Nanobody substitutions at the interface with a CdiI immunity protein

The target is a CdiI immunity protein domain-containing protein: MTVPTYSVADRFASWERLICRLEPGWDGDDFYPISAYDNDLDSRDALDQVMRALPEEANEGPLGQLLARLDTRFRAATVPDPELSLRPWVRPTTERPEEELGEWWKRKPVRVPWPE

The starting nanobody, numbered sequentially along its chain: QVQLQESGGGLVQAGGSLRLSCAASGRTFSISSMGWFRQAPGKEREFVAAILLKFDATKYVDSVKGRFTISRDNSKNTVYLEMNSLKPEDTAVYYCGAKLNDLAISLRVEGYDYWGQGTQVTVSS

Folding the sequences together gives this model.
Amino acid sequence: MTVPTYSVADRFASWERLICRLEPGWDGDDFYPISAYDNDLDSRDALDQVMRALPEEANEGPLGQLLARLDTRFRAATVPDPELSLRPWVRPTTERPEEELGEWWKRKPVRVPWPE
Amino acid sequence: QVQLQESGGGLVQAGGSLRLSCAASGRTFSISSMGWFRQAPGKEREFVAAILLKFDATKYVDSVKGRFTISRDNSKNTVYLEMNSLKPEDTAVYYCGAKLNDLAISLRVEGYDYWGQGTQVTVSS
């Protein structure tokens, strides 16, 4: 029986892969469409939900520290985007008030690689 | 864990058309993209076209834009390469590749985890 499951490790890997594309300024030759970016931000939302469901000591331990390091790297590779300039292509699957959105929805890559 | 089988190759006159198929079997739920590469004698395998299955996003090498179309049939886990206005320089063995998990189309052979056996396309004058 092969049922697809997204583990905590899979979600961390997805987040790190996105960050690794952002940090060098999109200098690879892979094609990474805006829809994949949108999907990876939704995946970070899902990871946020997973972390909230864990005991508090997990969030203060190695797993939470790793996520904080990755989020710091993401923040360093992005700029605030208060105008939400990547909408409608980049938006959470489930809409929420702006104050309830994770910071990743309110930032954009320093260099936006997608043509508009 | 993933097997790919190409079909549809053959001999065709310049200006003609062919449709290649690549059927995926096995643990196909992990496949994030599928693509076509080609290899002419004495040359390296080069990117032709690929599709990112979740979004139907496509990428083509410039030399085939407007002539080739990549598409897919979800119910069969099959991708197609419809080749029109074929030229002698399109002559090559065409390979289907599958990339797992990563939501990007790789333009390099090293980005693909599984390969088919290849199907020969020969375009004559």
């Amino acid at each position: 029986m092969t049922v697809p499951t997204y583990s905590v490790a899979d979600r961390f890997a997805s987040w790190e892969r996105l960050i690794c594309r952002l940090e060098p300024g999109w200098d690879g030759d892979d094609f990474y469409p805006i829809s994949a970016y949108d999907n990876d931000l939704d995946s970070r939302d899902a990871l946020d939900q997973v972390m909230r469901a864990l005991p508090e000591e997990a969030n203060e331990g190695p797993l939470g520290q790793l996520l904080a390091r990755l989020d710091t790297r993401f923040r360093a590779a992005t700029v605030p985007d208060p105008e939400l300039s990547l909408r409608p292509w980049v938006r959470p699957t489930t809409e929420r008030p702006e104050e309830e959105l994770g910071e990743w929805w309110k930032r954009k890559p320093v260099r936006v690689p997608w043509p508009e | 864990q993933v097997q790919l089988q190409e079909s549809g190759g053959g001999l065709v006159q310049a200006g003609g058309s062919l449709r290649l198929s690549c059927a995926a079997s096995g643990r196909t739920f992990s496949i994030s993209s599928m693509g076509w590469f080609r290899q002419a004698p004495g040359k390296e395998r080069e990117f032709v076209a690929a599709i990112l299955l979740k979004f139907d996003a496509t990428k083509y090498v410039d030399s085939v834009k407007g002539r080739f179309t990549i598409s897919r049939d979800n119910s069969k886990n099959t991708v197609y390469l419809e080749m029109n206005s074929l030229k002698p320089e399109d002559t090559a063995v065409y390979y289907c590749g599958a990339k797992l998990n990563d939501l990007a189309i790789s333009l390099r052979v090293e980005g693909y985890d599984y390969w088919g056996q290849g199907t020969q396309v020969t375009v004559s004058s």

Every structure and outcome here is a computed prediction, and none rests on measurement.

1. Problem: In the nanobody's CDR3, N101 only grazes target R17, and L107 rests against target D29. Do N101R and L107F send predicted binding up, down, or leave it flat? Solution: Up, and this variant becomes the incumbent, the best design so far. R101 forms a salt bridge with target D10, while F107 spreads across target D29, D30 and F31 and makes a backbone hydrogen bond to D29. The added charge pair and broader packing probably outweigh losses such as nanobody K99's salt bridge to target D30.

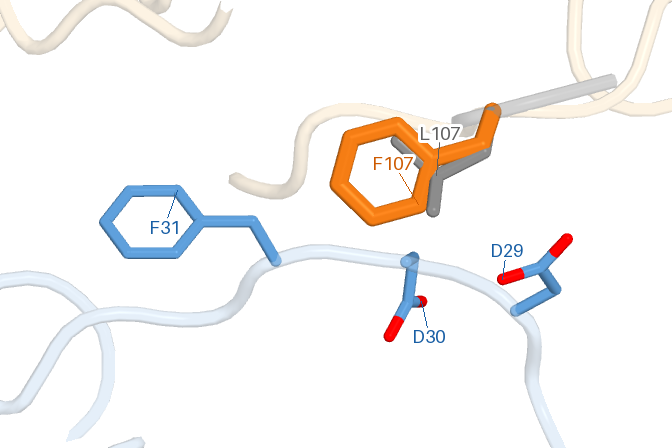
L107F beside target D29, D30 and F31, with the old side chain gray, the new one orange and target residues blue. Each close-up shows one of several predicted models, with close polar atoms joined by dashes; some don't hold up in repeat predictions, and the text doesn't count them.

2. Problem: Nanobody I105 packs against target F31 and hydrogen bonds to it backbone to backbone, while F107 covers target D29 through F31. Is the predicted effect of I105H with F107K positive, negative, or null? Solution: Strongly negative. The variant has no reliable placement on the target. Lysine might seem suited to the aspartates, but this loop probably needs nonpolar packing, which both substitutions reduce.

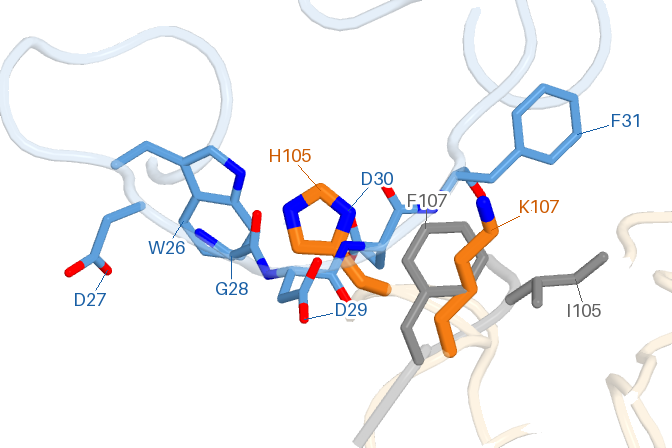
F107K and I105H overlaid on the incumbent's pose, near target W26 through F31.

3. Problem: Nanobody L103 touches target A36 and N39 on a helix, and R108 now just leans on target D29. Can we order L103M with R108K and expect to lose no binding? Solution: Yes, predicted binding improves, and both substitutions enter the incumbent. M103 touches only A36, K108 stays against D29, and nanobody F29 extends from target P4 onto T5 and Y6. That wider contact may help, but the local changes do not explain the gain.

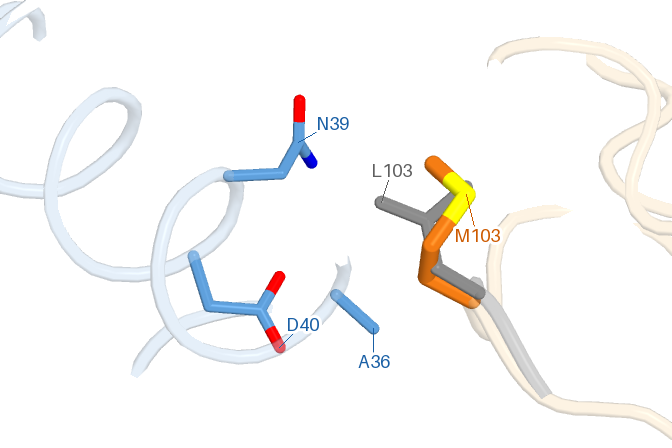
L103M beside target A36, N39 and D40.

4. Problem: K59 in CDR2 packs on target F31. Nanobody D102 forms salt bridges with target R17 and R21, though it lies near the similarly charged target D30. Would K59R with D102G give a better predicted binder? Solution: No, a much worse one, with no dependable pose. Glycine removes the charge that pairs with the arginines and loosens the backbone. That is a likely cause, though the bulkier R59 may contribute.

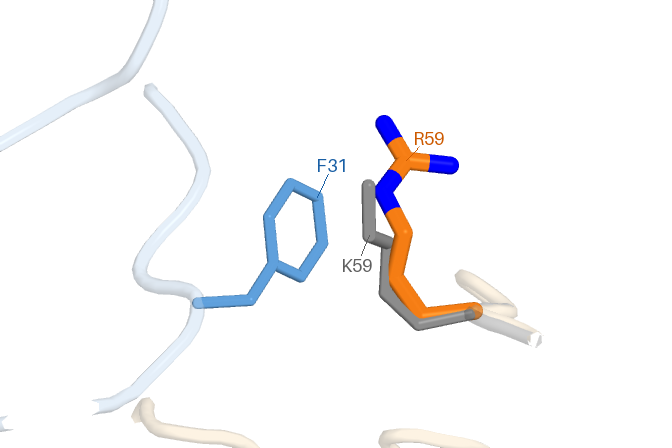
K59R overlaid on the incumbent's pose, beside target F31.

5. Problem: F55 in CDR2 lies on target S35, A36 and N39, and nanobody R101 pairs with target D10. Do F55P and R101Y weaken the modelled interaction? Solution: Yes, they weaken it. P55 reaches only S35, and Y101 trades the salt bridge for a hydrogen bond to D10. Nanobody K54 loses its hydrogen bond to target N39, and D102 its salt bridge to target R17. Reduced helix coverage and lost charge pairing are both plausible causes.

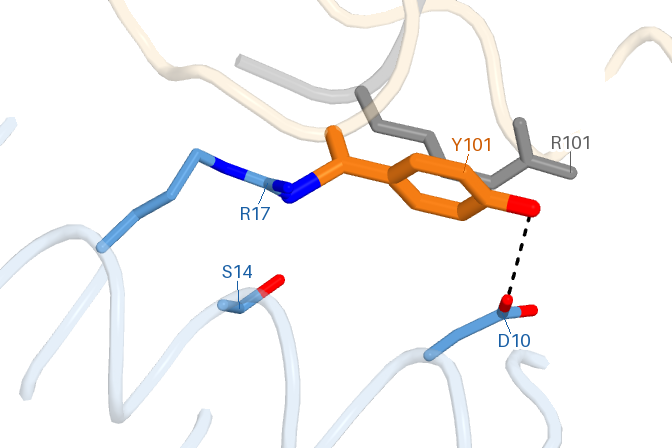
R101Y beside target D10, S14 and R17.

6. Problem: The incumbent still has F55 on target S35, A36 and N39, and R101 on target D10. With F55Y and R101K, is predicted binding up, down, or flat? Solution: Down, by a lot. K101 keeps the salt bridge, but Y55 loses A36, and nanobody F29 slips off target P4 and Y6. These conservative substitutions may shift how the nanobody sits, though the contacts hardly account for so large a drop.

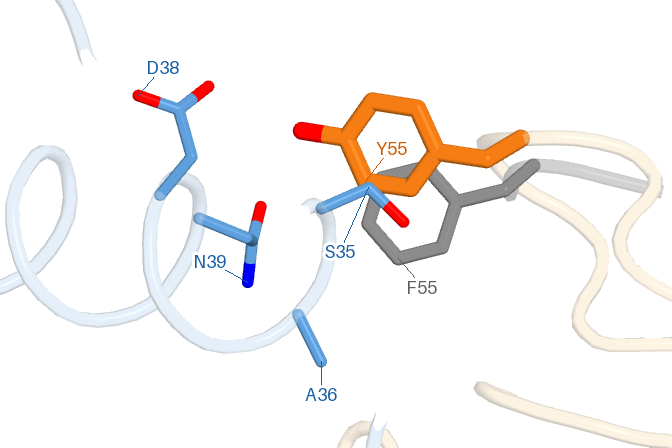
F55Y beside target S35, A36, D38 and N39.

7. Problem: Nanobody A104 sits against target D30, and I105 holds target F31 through packing and a backbone hydrogen bond. Is the computed effect of A104D with I105A on affinity positive, negative, or null? Solution: Sharply negative, and no convincing complex emerges. Aspartate at 104 would probably be repelled by D30, while alanine at 105 offers F31 little surface to pack against.

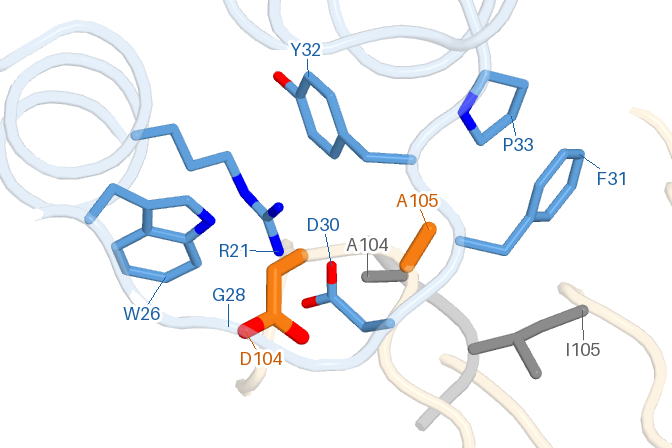
A104D and I105A overlaid on the incumbent's pose, near target R21, D30, F31 and Y32.

8. Problem: Nanobody R101 bridges to target D10, and F107 lies along target D29, D30 and F31. Can we order R101S with F107R and expect binding to hold? Solution: No, predicted binding falls steeply, and the pose is uncertain. Serine cannot form the salt bridge, and arginine may be a poor stand-in for the ring at 107. As with lysine there, positive charge does not rescue the variant.

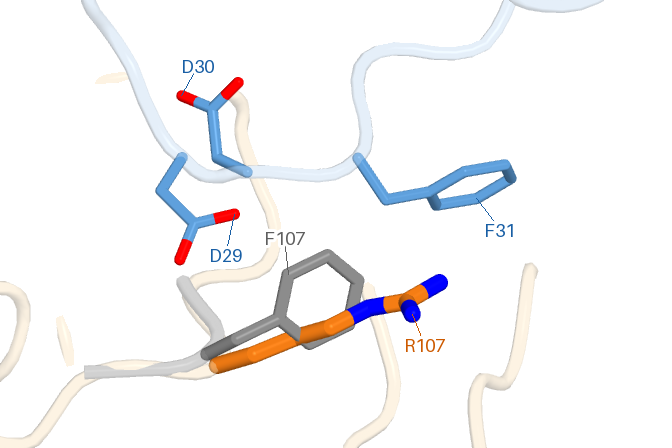
F107R overlaid on the incumbent's pose, beside target D29, D30 and F31.

9. Problem: Nanobody M103 contacts target A36, and R101 is paired with target D10. Would R101Y with M103I make a better predicted binder? Solution: No, a far worse one. Y101 packs on target Y6 and D10 without a salt bridge, and I103 touches target A36 and N39. The extra packing apparently cannot replace the charge pair, although the branched isoleucine could also fit the helix badly.

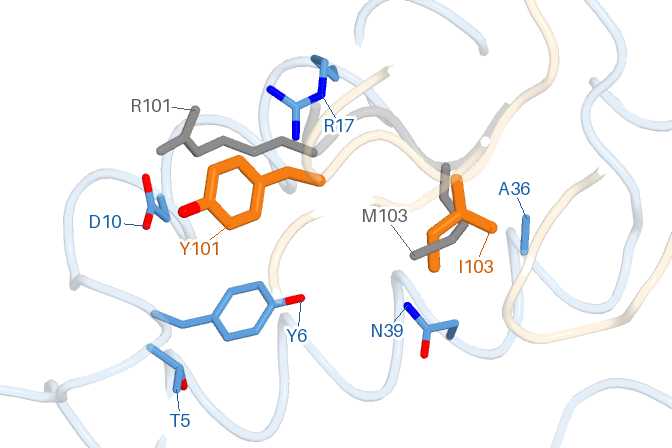
R101Y and M103I among target Y6, D10, R17, A36 and N39.

10. Problem: F29 in CDR1 covers target P4, T5 and Y6, while nanobody D102 engages target R17 and R21. Do F29L and D102A weaken the predicted interaction? Solution: Yes, severely, leaving no trustworthy pose. Leucine offers less surface than the ring, and alanine cannot pair with arginine. This echoes D102G, but again a second substitution may share the cost.

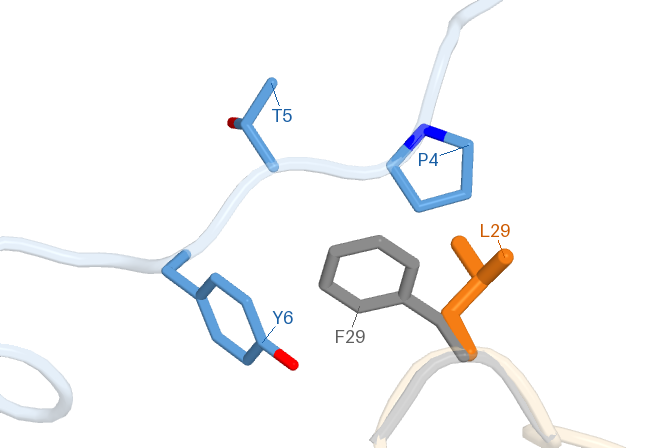
F29L overlaid on the incumbent's pose, beside target P4, T5 and Y6.

11. Problem: L52 in CDR2 rests on target P33, and nanobody I105 on nearby target F31. Do L52H and I105T move predicted binding up, down, or nowhere? Solution: Far down, with the nanobody's position unresolved. Both substitutions bring polar groups to a hydrophobic patch, where shedding water probably costs more than they regain. Threonine keeps isoleucine's branching, but is also smaller.

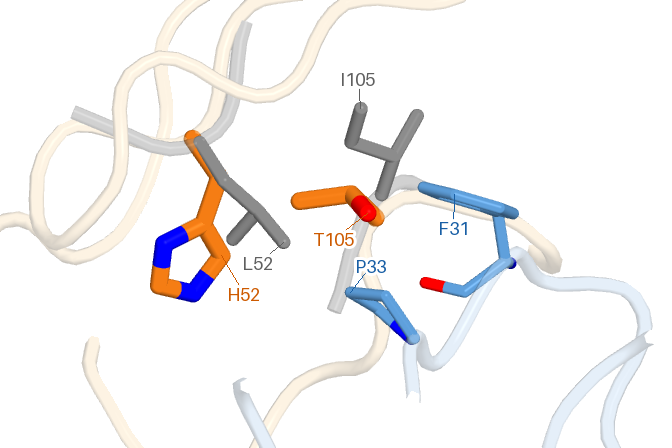
I105T and L52H overlaid on the incumbent's pose, beside target F31 and P33.

12. Problem: Nanobody K108 leans on target D29, and its neighbour V109 has no lasting contact with the target. Is the predicted effect of K108R with V109P positive, negative, or null? Solution: Positive, and this variant becomes the incumbent. The restored R108 forms a salt bridge with D29, while P109 makes no steady contact. Arginine lacked this bridge just before variant 3, so proline may help by stiffening CDR3 in a suitable shape, though neither substitution is tested alone.

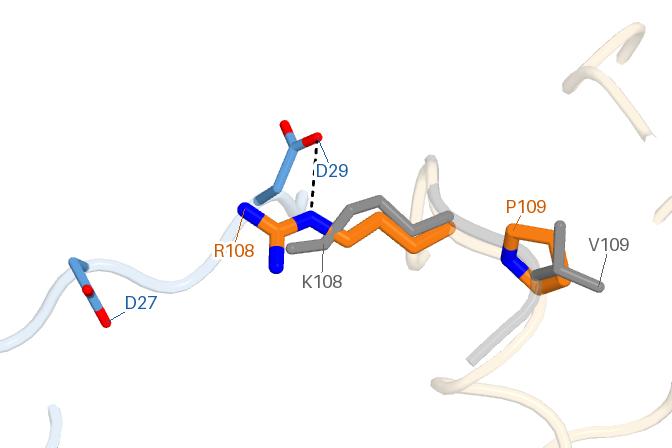
K108R and V109P near target D27 and D29.

13. Problem: Nanobody S106 only brushes target D29 and D30, while F107 packs on both and on target F31, with a backbone hydrogen bond to D29. Can we order S106T with F107E and expect no loss of binding? Solution: No, predicted binding drops heavily, and no credible pose is found. Glutamate removes the ring and brings negative charge to an acidic loop, making it a likelier cause than threonine.

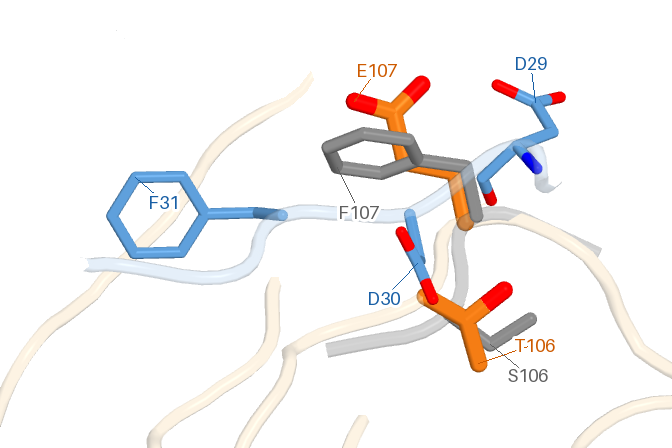
F107E and S106T overlaid on the incumbent's pose, beside target D29, D30 and F31.

14. Problem: Nanobody F29 lies over target P4 through Y6, and R108 bridges to target D29. Would F29V with R108Y yield a better predicted binder? Solution: No, a much worse one that cannot be placed with confidence. Valine is probably too short to span that stretch, and tyrosine lacks the positive charge that arginine and lysine both offer D29.

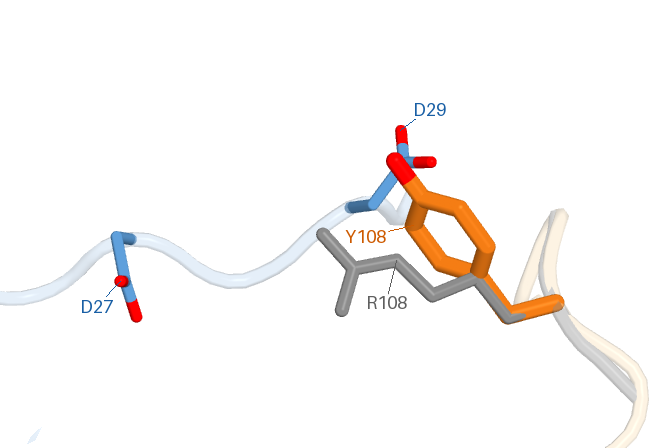
R108Y overlaid on the incumbent's pose, near target D27 and D29.

15. Problem: Nanobody F29 still covers target P4 through Y6, and D102 now packs on target R17 and bridges to R21. Do F29Y and D102P weaken the computed interaction? Solution: Yes, greatly, and the binding geometry is undetermined. Tyrosine keeps the ring, so suspicion falls more on proline, which removes the charge and constrains the backbone. The added hydroxyl cannot be cleared, however.

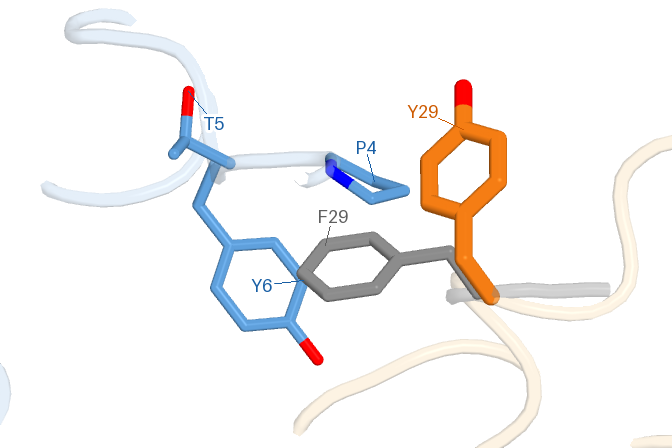
F29Y overlaid on the incumbent's pose, beside target P4, T5 and Y6.

The best design overall is variant 12, carrying N101R, L103M, L107F and V109P. It is predicted to bind far better than the starting nanobody, with a confidently modelled interface.

Its sequence: QVQLQESGGGLVQAGGSLRLSCAASGRTFSISSMGWFRQAPGKEREFVAAILLKFDATKYVDSVKGRFTISRDNSKNTVYLEMNSLKPEDTAVYYCGAKLRDMAISFRPEGYDYWGQGTQVTVSS

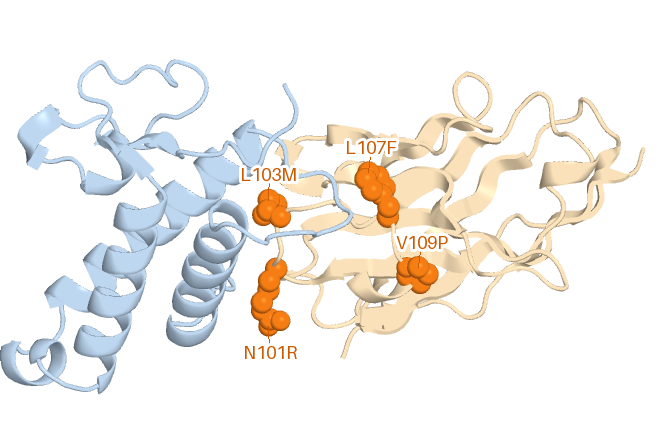
The whole final complex, with the target pale blue, the nanobody pale orange and side chains that differ from the start as orange spheres.

What does this target want? Since substitutions come in pairs, preferences at single positions are inferences. The predictions favor a CDR3 with matching charges: arginine at 101 for target D10, aspartate at 102 for target R17 and R21, and a positive residue at 108 for target D29, best so far as arginine followed by proline.

They also favor nonpolar packing. Nanobody I105 and F107 cover the target's D29 to F31 loop and hydrogen bond to its backbone, with small A104 beside target D30 and L52 on target P33. F55 and M103 suit the helix around target A36, and nanobody F29 suits target P4 through Y6.

The predictions argue against removing the charge at 101 or 102, putting acids near target D29 and D30, making 52 or 105 polar, shrinking 29, 55 or 105, or exchanging the ring at 107 for a charge of either sign. Even a conservative pair such as F55Y with R101K can cost a great deal of predicted affinity.